# Side-chain changes in an antibody Fv against an Enterococcus transferase

The starting design was an antibody Fv modelled against a transferase from Enterococcus, possibly a single domain of that protein. Its heavy chain (HC) and light chain (LC) sat across the target's strands, adjoining loops and a helix.

Target sequence: MGSSERIKIGNNVFIGMKSRILKGVHIGNNVVIGANSLVNKDVSDDCVVAGNLAKVIMSLDEYYKKINNMKNP

Starting Fv: VH: QVQLVQSGAEVKKPGASVKVSCKASGYTITDYPMNWMRQAPGQGLEWMGWIHQKFSEITYADKFQGRVTFTLDTSISTAYMELSRLRSDDTAVYYCARHVSTADGYYLDKWGQGTLVTVSS VL: DVVMTQSPLSLPVTLGQPASISCRSSQSVLFEGVGTLLHWYLQKPGQSPQLLIYLVSNRYWGVPDRFSGSGSGTDFTLKISRVEAEDVGVYYCMQDLYTPSTFGQGTKLEIK

Predicted complex (target, then binder):
């Protein structure tokens, strides 16, 4: 397998349980991958992706705002 | 006011292509994903995919993969959906809709008025 | 694909009476941290769809409070406490997590 078949993952990446990243996919920095996701395309920096097939749900900043509102109303 | 205004109705022959436009006003078109749906006469809604330029993401539903192309022209705040190799069962009203994806909400909130595409020989 | 199953598909209702529409997804559409990605739309005759309820139970801006959504897991319900003439149309549930996003078959609400 050449280097183009490798999965490349940036810094500060969370990968949810039971998720799969296909060969050759590059994951950027500061990314959340939701549980049960199938990632078949490159993922840009600073976002949350989920689903099978995975799509951008929202920016990482918006996701953290939502989580913080839930924890600290 | 957020508005999405689509191009007018089209009549096409089988094998042709159609390109539907969706002009956005009241917001910056690249800030939100643009979705495309269709609805055949008397039928339900079918999602075709979306384009999210901020994150360089285009997703097509498998059913349309290879026949549909989504583009944006940000200089005129317009999204386009082009469907090729048309056949009679592509006859439908085609809708664009923007998707809000923020901490405050996650939904399709604004829809275009729809564009009837009729494919007949 | 996630299948969204609505019932009933046809709903004749007397003005002023309550109405209830069921939607079932073939699998969970929960994304932790965001919520259950299940929405309700109304398509009035001759119009494009309009958002009523998002994330199961949140009313969109300008939607009357006679509309409410509930549910968990794979079972969801839209309720109208007192049906008005302007409520006529086709109601769709939509899941917004899995690709392709999918809609229910629609429930046509009519005044009888």
């Amino acid at each position: 397998m050449g280097s183009s078949e490798r999965i490349k993952i940036g810094n500060n990446v969370f990968i949810g349980m039971k998720s799969r990243i296909l060969k050759g996919v590059h994951i950027g920095n500061n990314v959340v991958i939701g549980a049960n996701s199938l990632v078949n395309k490159d993922v840009s920096d600073d976002c949350v992706v989920a689903g099978n097939l995975a799509k951008v749900i929202m920016s990482l900043d918006e996701y953290y705002k939502k989580i913080n509102n839930m924890k600290n109303p | 006011q957020v508005q999405l205004v689509q191009s007018g109705a089209e009549v096409k022959k089988p094998g042709a292509s159609v390109k539907v436009s969706c002009k956005a006003s009241g917001y910056t078109i690249t800030d939100y994903p643009m979705n495309w749906m269709r609805q055949a006469p008397g039928q339900g809604l079918e999602w075709m995919g979306w384009i999210h330029q901020k994150f360089s993401e285009i997703t097509y539903a498998d059913k349309f993969q290879g026949r549909v192309t989504f583009t944006l022209d940000t200089s005129i705040s317009t999204a386009y959906m082009e469907l090729s190799r048309l056949r009679s069962d592509d006859t439908a009203v085609y809708y664009c809709a923007r998707h809000v994806s923020t901490a405050d909400g996650y939904y399709l909130d604004k829809w275009g008025q729809g564009t009837l595409v009729t494919v007949s020989s | 694909d996630v299948v969204m199953t609505q019932s009933p598909l046809s709903l004749p209702v007397t003005l002023g009476q309550p109405a209830s529409i069921s939607c079932r997804s073939s699998q969970s559409v929960l994304f932790e941290g965001v919520g259950t990605l299940l929405h309700w739309y109304l398509q009035k005759p001759g119009q494009s769809p309009q958002l009523l309820i998002y994330l199961v139970s949140n009313r969109y801006w300008g939607v009357p409070d006679r509309f409410s959504g509930s549910g968990s897991g794979t079972d969801f319900t839209l309720k109208i406490s007192r049906v008005e003439a302007e409520d006529v149309g086709v109601y769709y549930c939509m899941q917004d997590l899995y690709t392709p996003s999918t809609f229910g078959q629609g429930t046509k609400l009519e005044i009888k």

Numbering is sequential along each chain and follows no antibody scheme. HC CDR-H2 covered the patch around target Val56, while CDR-H3 ran from target Ile57 to the helix at Glu62 and Lys66. LC Phe31 and Val34 supplied hydrophobic packing, and CDR-L3 followed target Ala50 to Lys55, where LC Asp96 formed a salt bridge.

Every verdict on binding here came from a prediction, as did every structure, and nothing was measured.

## HC T59W/S101Y

This pair was computed to be strongly unfavorable, leaving the starting design as the baseline. HC Thr59 had hydrogen-bonded to target Lys41, and HC Ser101 had bonded to the target's Ile57 backbone while touching Met58. With both enlarged, the Fv could not be placed reliably. Crowding was plausible, but neither change could be blamed individually.

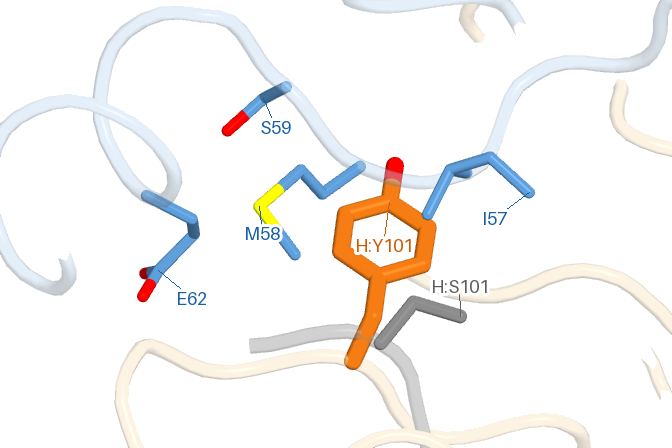
HC S101Y near target Ile57, Met58 and Glu62, with the old side chain gray, the new one orange and target residues blue. Each close-up shows one of several predicted models, with close polar atoms joined by dashes; the text goes by what most predictions agree on, which may be fewer bonds.

## HC A103V

Valine was computed to be highly unfavorable and was dropped. HC Ala103 had rested against target Lys65 and Lys66, its backbone hydrogen-bonded to Glu62 and Lys66. The variant gave no dependable pose, perhaps because a branched side chain kept that backbone from approaching the helix.

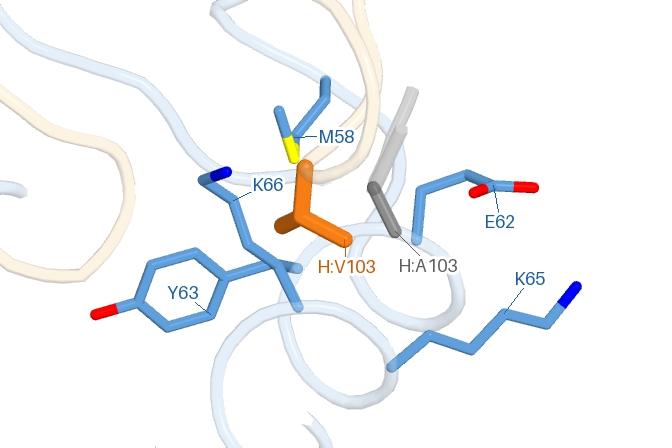
HC A103V, overlaid on the earlier pose, beside target Glu62, Lys65 and Lys66.

## HC F55R

The computed effect was strongly unfavorable, so the baseline stood. HC Phe55 had lain against target Cys47, Val56 and Ser59, with a backbone hydrogen bond to Ser44. Arginine may have replaced that packing poorly, though the complex was too uncertain to show it.

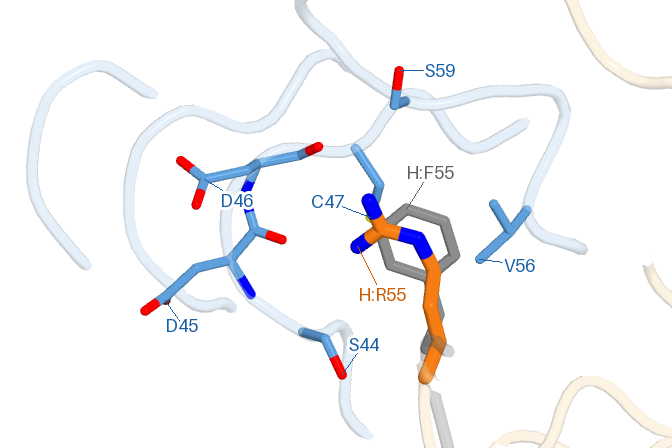
HC F55R, superimposed on the earlier pose, with target Ser44, Cys47, Val56 and Ser59.

## HC H52F/F55Y

Together these changes were computed to be favorable, and both entered the baseline. HC Phe52 kept histidine's contact with target Val56, offering a less polar partner for that hydrophobic side chain. HC Tyr55 retained the old ring's contacts and packed against target Ser44, although the backbone bond was absent in this model. Elsewhere, LC Phe31 reached target Tyr63 and LC Thr99 stopped packing against target Leu53. The credit belonged to the pair.

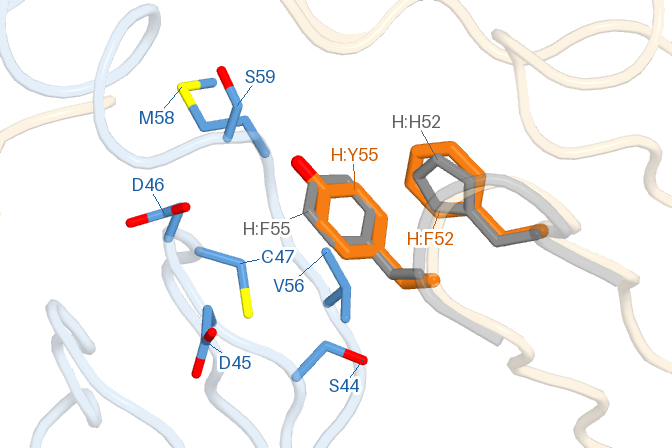
HC H52F/F55Y among target Ser44, Cys47, Val56 and Ser59.

## HC Y55K

Lysine was computed to be roughly neutral, and tyrosine stayed. HC Lys55 still touched target Cys47, Val56 and Ser59, while adding hydrogen bonds to the Asp45 and Asp46 backbones and a salt bridge to Asp46. These polar gains may only have offset the lost ring and the cost of desolvating a charge.

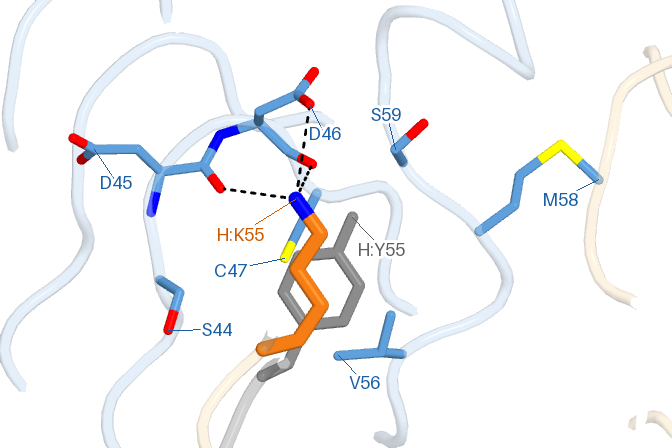
HC Y55K alongside target Asp45, Asp46, Cys47 and Val56.

## LC T99F

This change was computed to be favorable and was carried forward. LC Thr99 had hydrogen-bonded to the backbone of target Leu53, whereas phenylalanine leaned on target Lys55. Lysine's long methylene stretch can support a ring, which may explain the gain even though HC Thr59 also lost its bond to target Lys41.

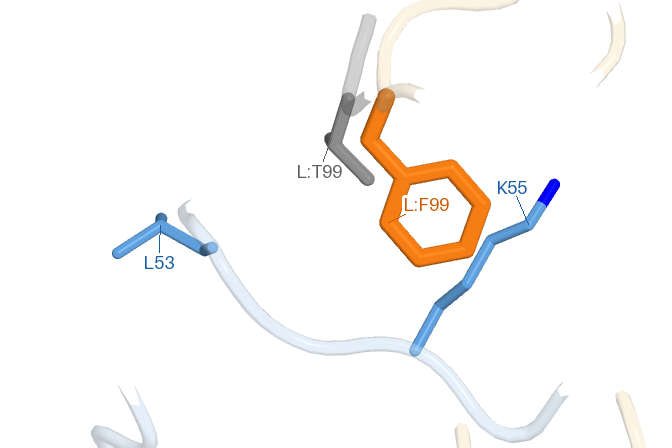
LC T99F next to target Leu53 and Lys55.

## HC S101F

Phenylalanine here was computed to be very unfavorable, so serine remained. HC Ser101 had bonded to the target's Ile57 backbone and touched Met58, and no trustworthy arrangement emerged without it. The likely problem was losing a hydroxyl while forcing a large ring close to the target strand.

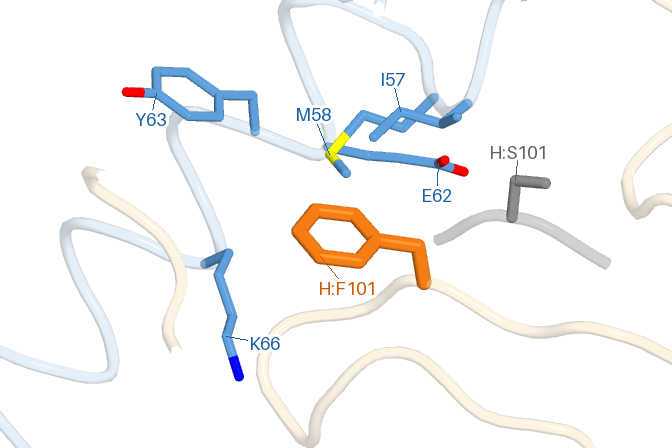
HC S101F with target Ile57, Met58, Glu62 and Tyr63.

## HC Y55L/S101V

The double change was computed to be strongly unfavorable and was set aside. It removed the HC Tyr55 ring from target Cys47 and Val56, along with the HC Ser101 hydroxyl beside target Ile57. Either loss could have mattered, and the uncertain model could not separate them.

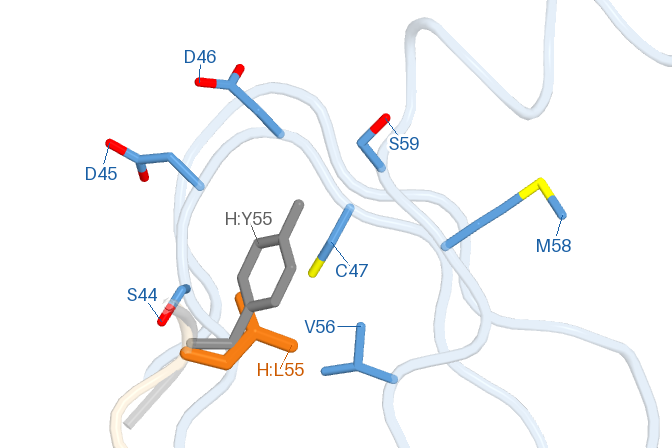
HC Y55L, placed on the earlier pose, near target Ser44, Cys47, Val56 and Ser59.

## LC F99Y

Adding a hydroxyl was computed to be sharply unfavorable, and phenylalanine was retained. Both rings contacted target Lys55. Farther away, HC Glu57 lost its bond to the target's Val56 backbone and gained a salt bridge to Lys41. HC Tyr55 gained a bond to the target's Asp46 backbone, while LC Glu32 lost a backbone bond to target Tyr63. The interface may have shifted to accommodate the hydroxyl, but the local contacts did not explain so large a penalty.

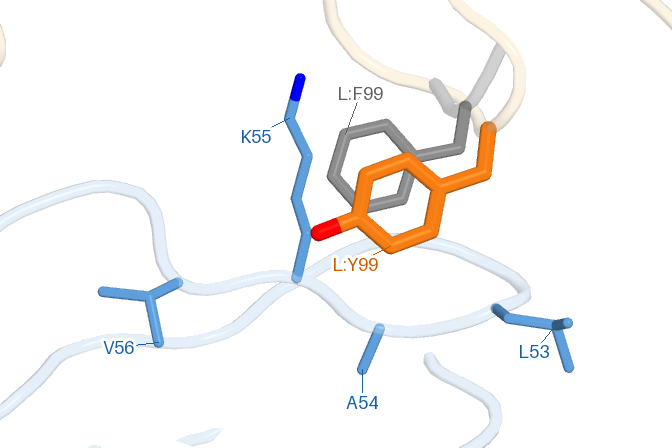
LC F99Y beside target Leu53, Ala54, Lys55 and Val56.

## HC F52M

Methionine was computed to be unfavorable and was not kept. Both side chains touched target Val56, so the contacts offered no clear cause. A rigid ring may simply have covered valine better than a flexible chain did.

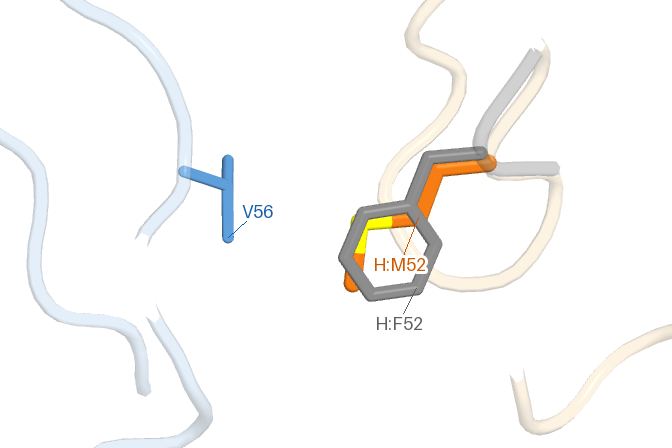
HC F52M and target Val56.

## LC L97Y/F99S

This variant was computed to be highly unfavorable, leaving the baseline intact. LC Leu97 had made a backbone hydrogen bond to target Lys55, whereas tyrosine packed against target Ala50 and Gly51. LC Ser99 gave up the ring's contact with target Lys55 and only grazed Asn52 and Leu53. HC Thr59 regained its bond to target Lys41, evidently without compensating.

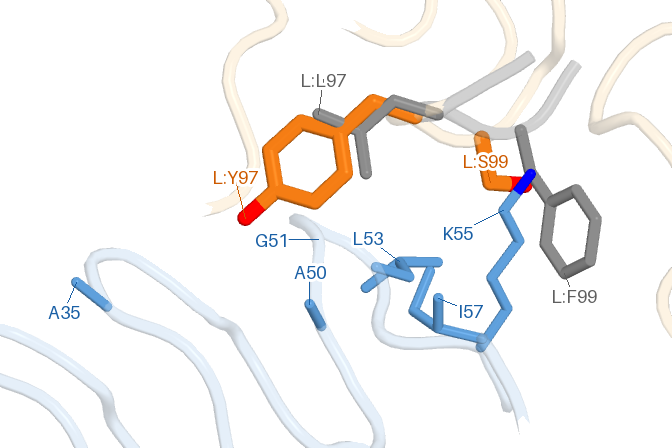
LC L97Y/F99S among target Ala50, Gly51, Leu53 and Lys55.

## LC F99S

On its own, serine was computed to be unfavorable, and the baseline held. It made no consistent target contact where LC Phe99 had met target Lys55, suggesting that it was too short. The milder penalty implied that LC L97Y had added damage in the preceding pair.

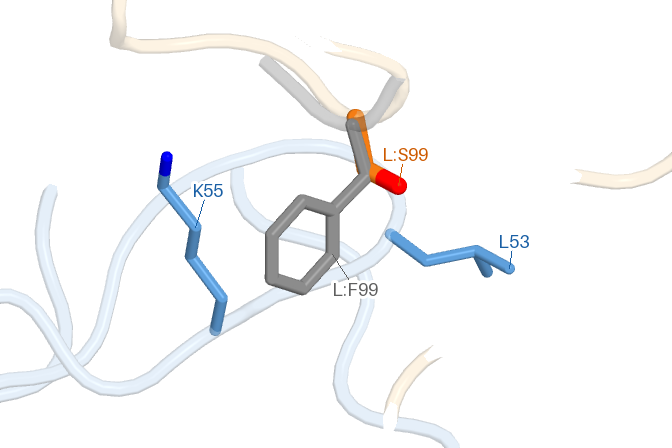
LC F99S near target Leu53 and Lys55.

## HC Y55F

Returning to phenylalanine was computed to be strongly unfavorable, so tyrosine stayed. HC Tyr55 had packed against target Ser44, Cys47, Val56 and Ser59, but the variant had no convincing placement. The hydroxyl seemed to matter in this background, although the contacts did not show why: the bond to target Ser44 used the binder's backbone, and phenylalanine had been accommodated in the starting design.

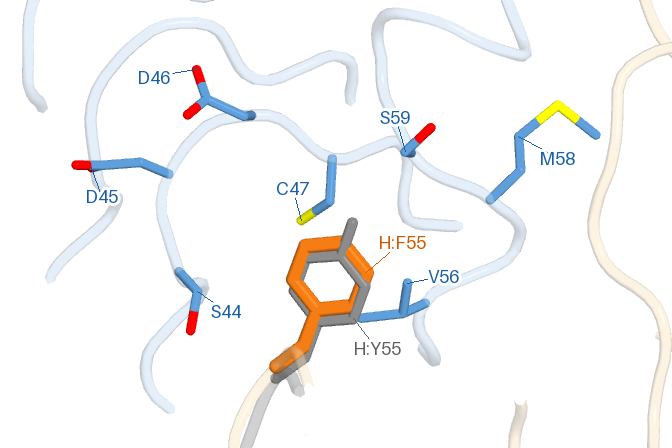
HC Y55F with target Ser44, Cys47, Val56 and Ser59.

## LC Y98H

Histidine was computed to be favorable and joined the baseline. LC Tyr98 had rested on target Gly51, whereas histidine hydrogen-bonded to the backbone of target Asn52. A smaller polar ring may have suited this loop's available backbone better. HC Tyr106 also gained a hydrogen bond to target Lys55, and LC Leu97 settled against target Ala50 and Gly51, while LC Glu32 lost its backbone bond to target Tyr63.

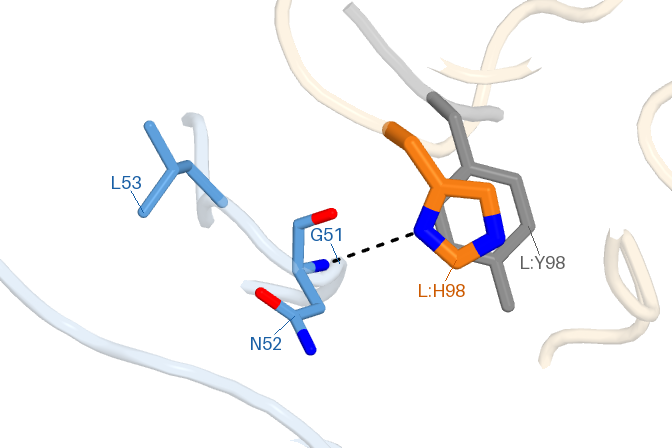
LC Y98H beside target Gly51, Asn52 and Leu53.

## HC Y55W

The larger ring was computed to be very unfavorable and was rejected. HC Trp55 kept target Cys47 and Ser59 and reached Met58, but lost Val56 and both the packing and hydrogen bond at Ser44. LC Phe31 also lost target Tyr63. The indole probably could not fit where tyrosine had sat.

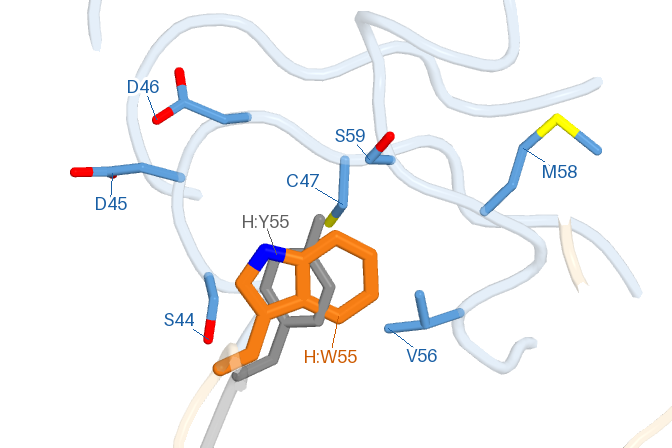
HC Y55W among target Ser44, Cys47, Val56, Met58 and Ser59.

## The resulting design and the target's preferences

The best design combined HC H52F/F55Y with LC Y98H/T99F. It was computed to be far more favorable than the start, with a confidently predicted interface.

Final Fv: VH: QVQLVQSGAEVKKPGASVKVSCKASGYTITDYPMNWMRQAPGQGLEWMGWIFQKYSEITYADKFQGRVTFTLDTSISTAYMELSRLRSDDTAVYYCARHVSTADGYYLDKWGQGTLVTVSS VL: DVVMTQSPLSLPVTLGQPASISCRSSQSVLFEGVGTLLHWYLQKPGQSPQLLIYLVSNRYWGVPDRFSGSGSGTDFTLKISRVEAEDVGVYYCMQDLHFPSTFGQGTKLEIK

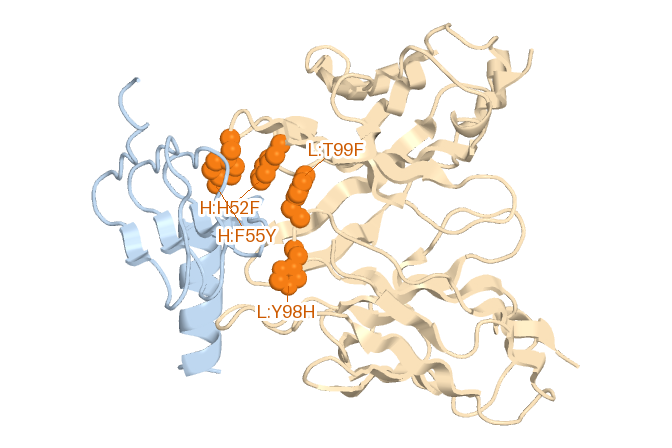
The whole final complex, with the target pale blue, the binder pale orange and side chains that differ from the start as orange spheres.

The predictions favored small residues where CDR-H3 met the target's strand and helix: HC Ser101 at target Ile57, and HC Ala103 at target Glu62 and Lys66. LC Phe31 and Val34 provided hydrophobic cover, while LC Asp96 and HC Tyr106 engaged target Lys55, though these positions were never varied.

In CDR-H2, the predictions favored HC Tyr55 over target Cys47 and Val56, with lysine the only comparable alternative tried. Phenylalanine was preferred to methionine at HC 52, although its contact with target Val56 was absent from the final model. In CDR-L3, they favored hydrogen-bonding histidine at LC 98 and a nonpolar ring at LC 99. That phenylalanine finally met target Leu53 through packing and a backbone-to-backbone bond, so its partner varied with context.

The predictions argued against extra bulk at HC 101 or 103, arginine or tryptophan at HC 55 or a return to phenylalanine there, and tyrosine or serine at LC 99.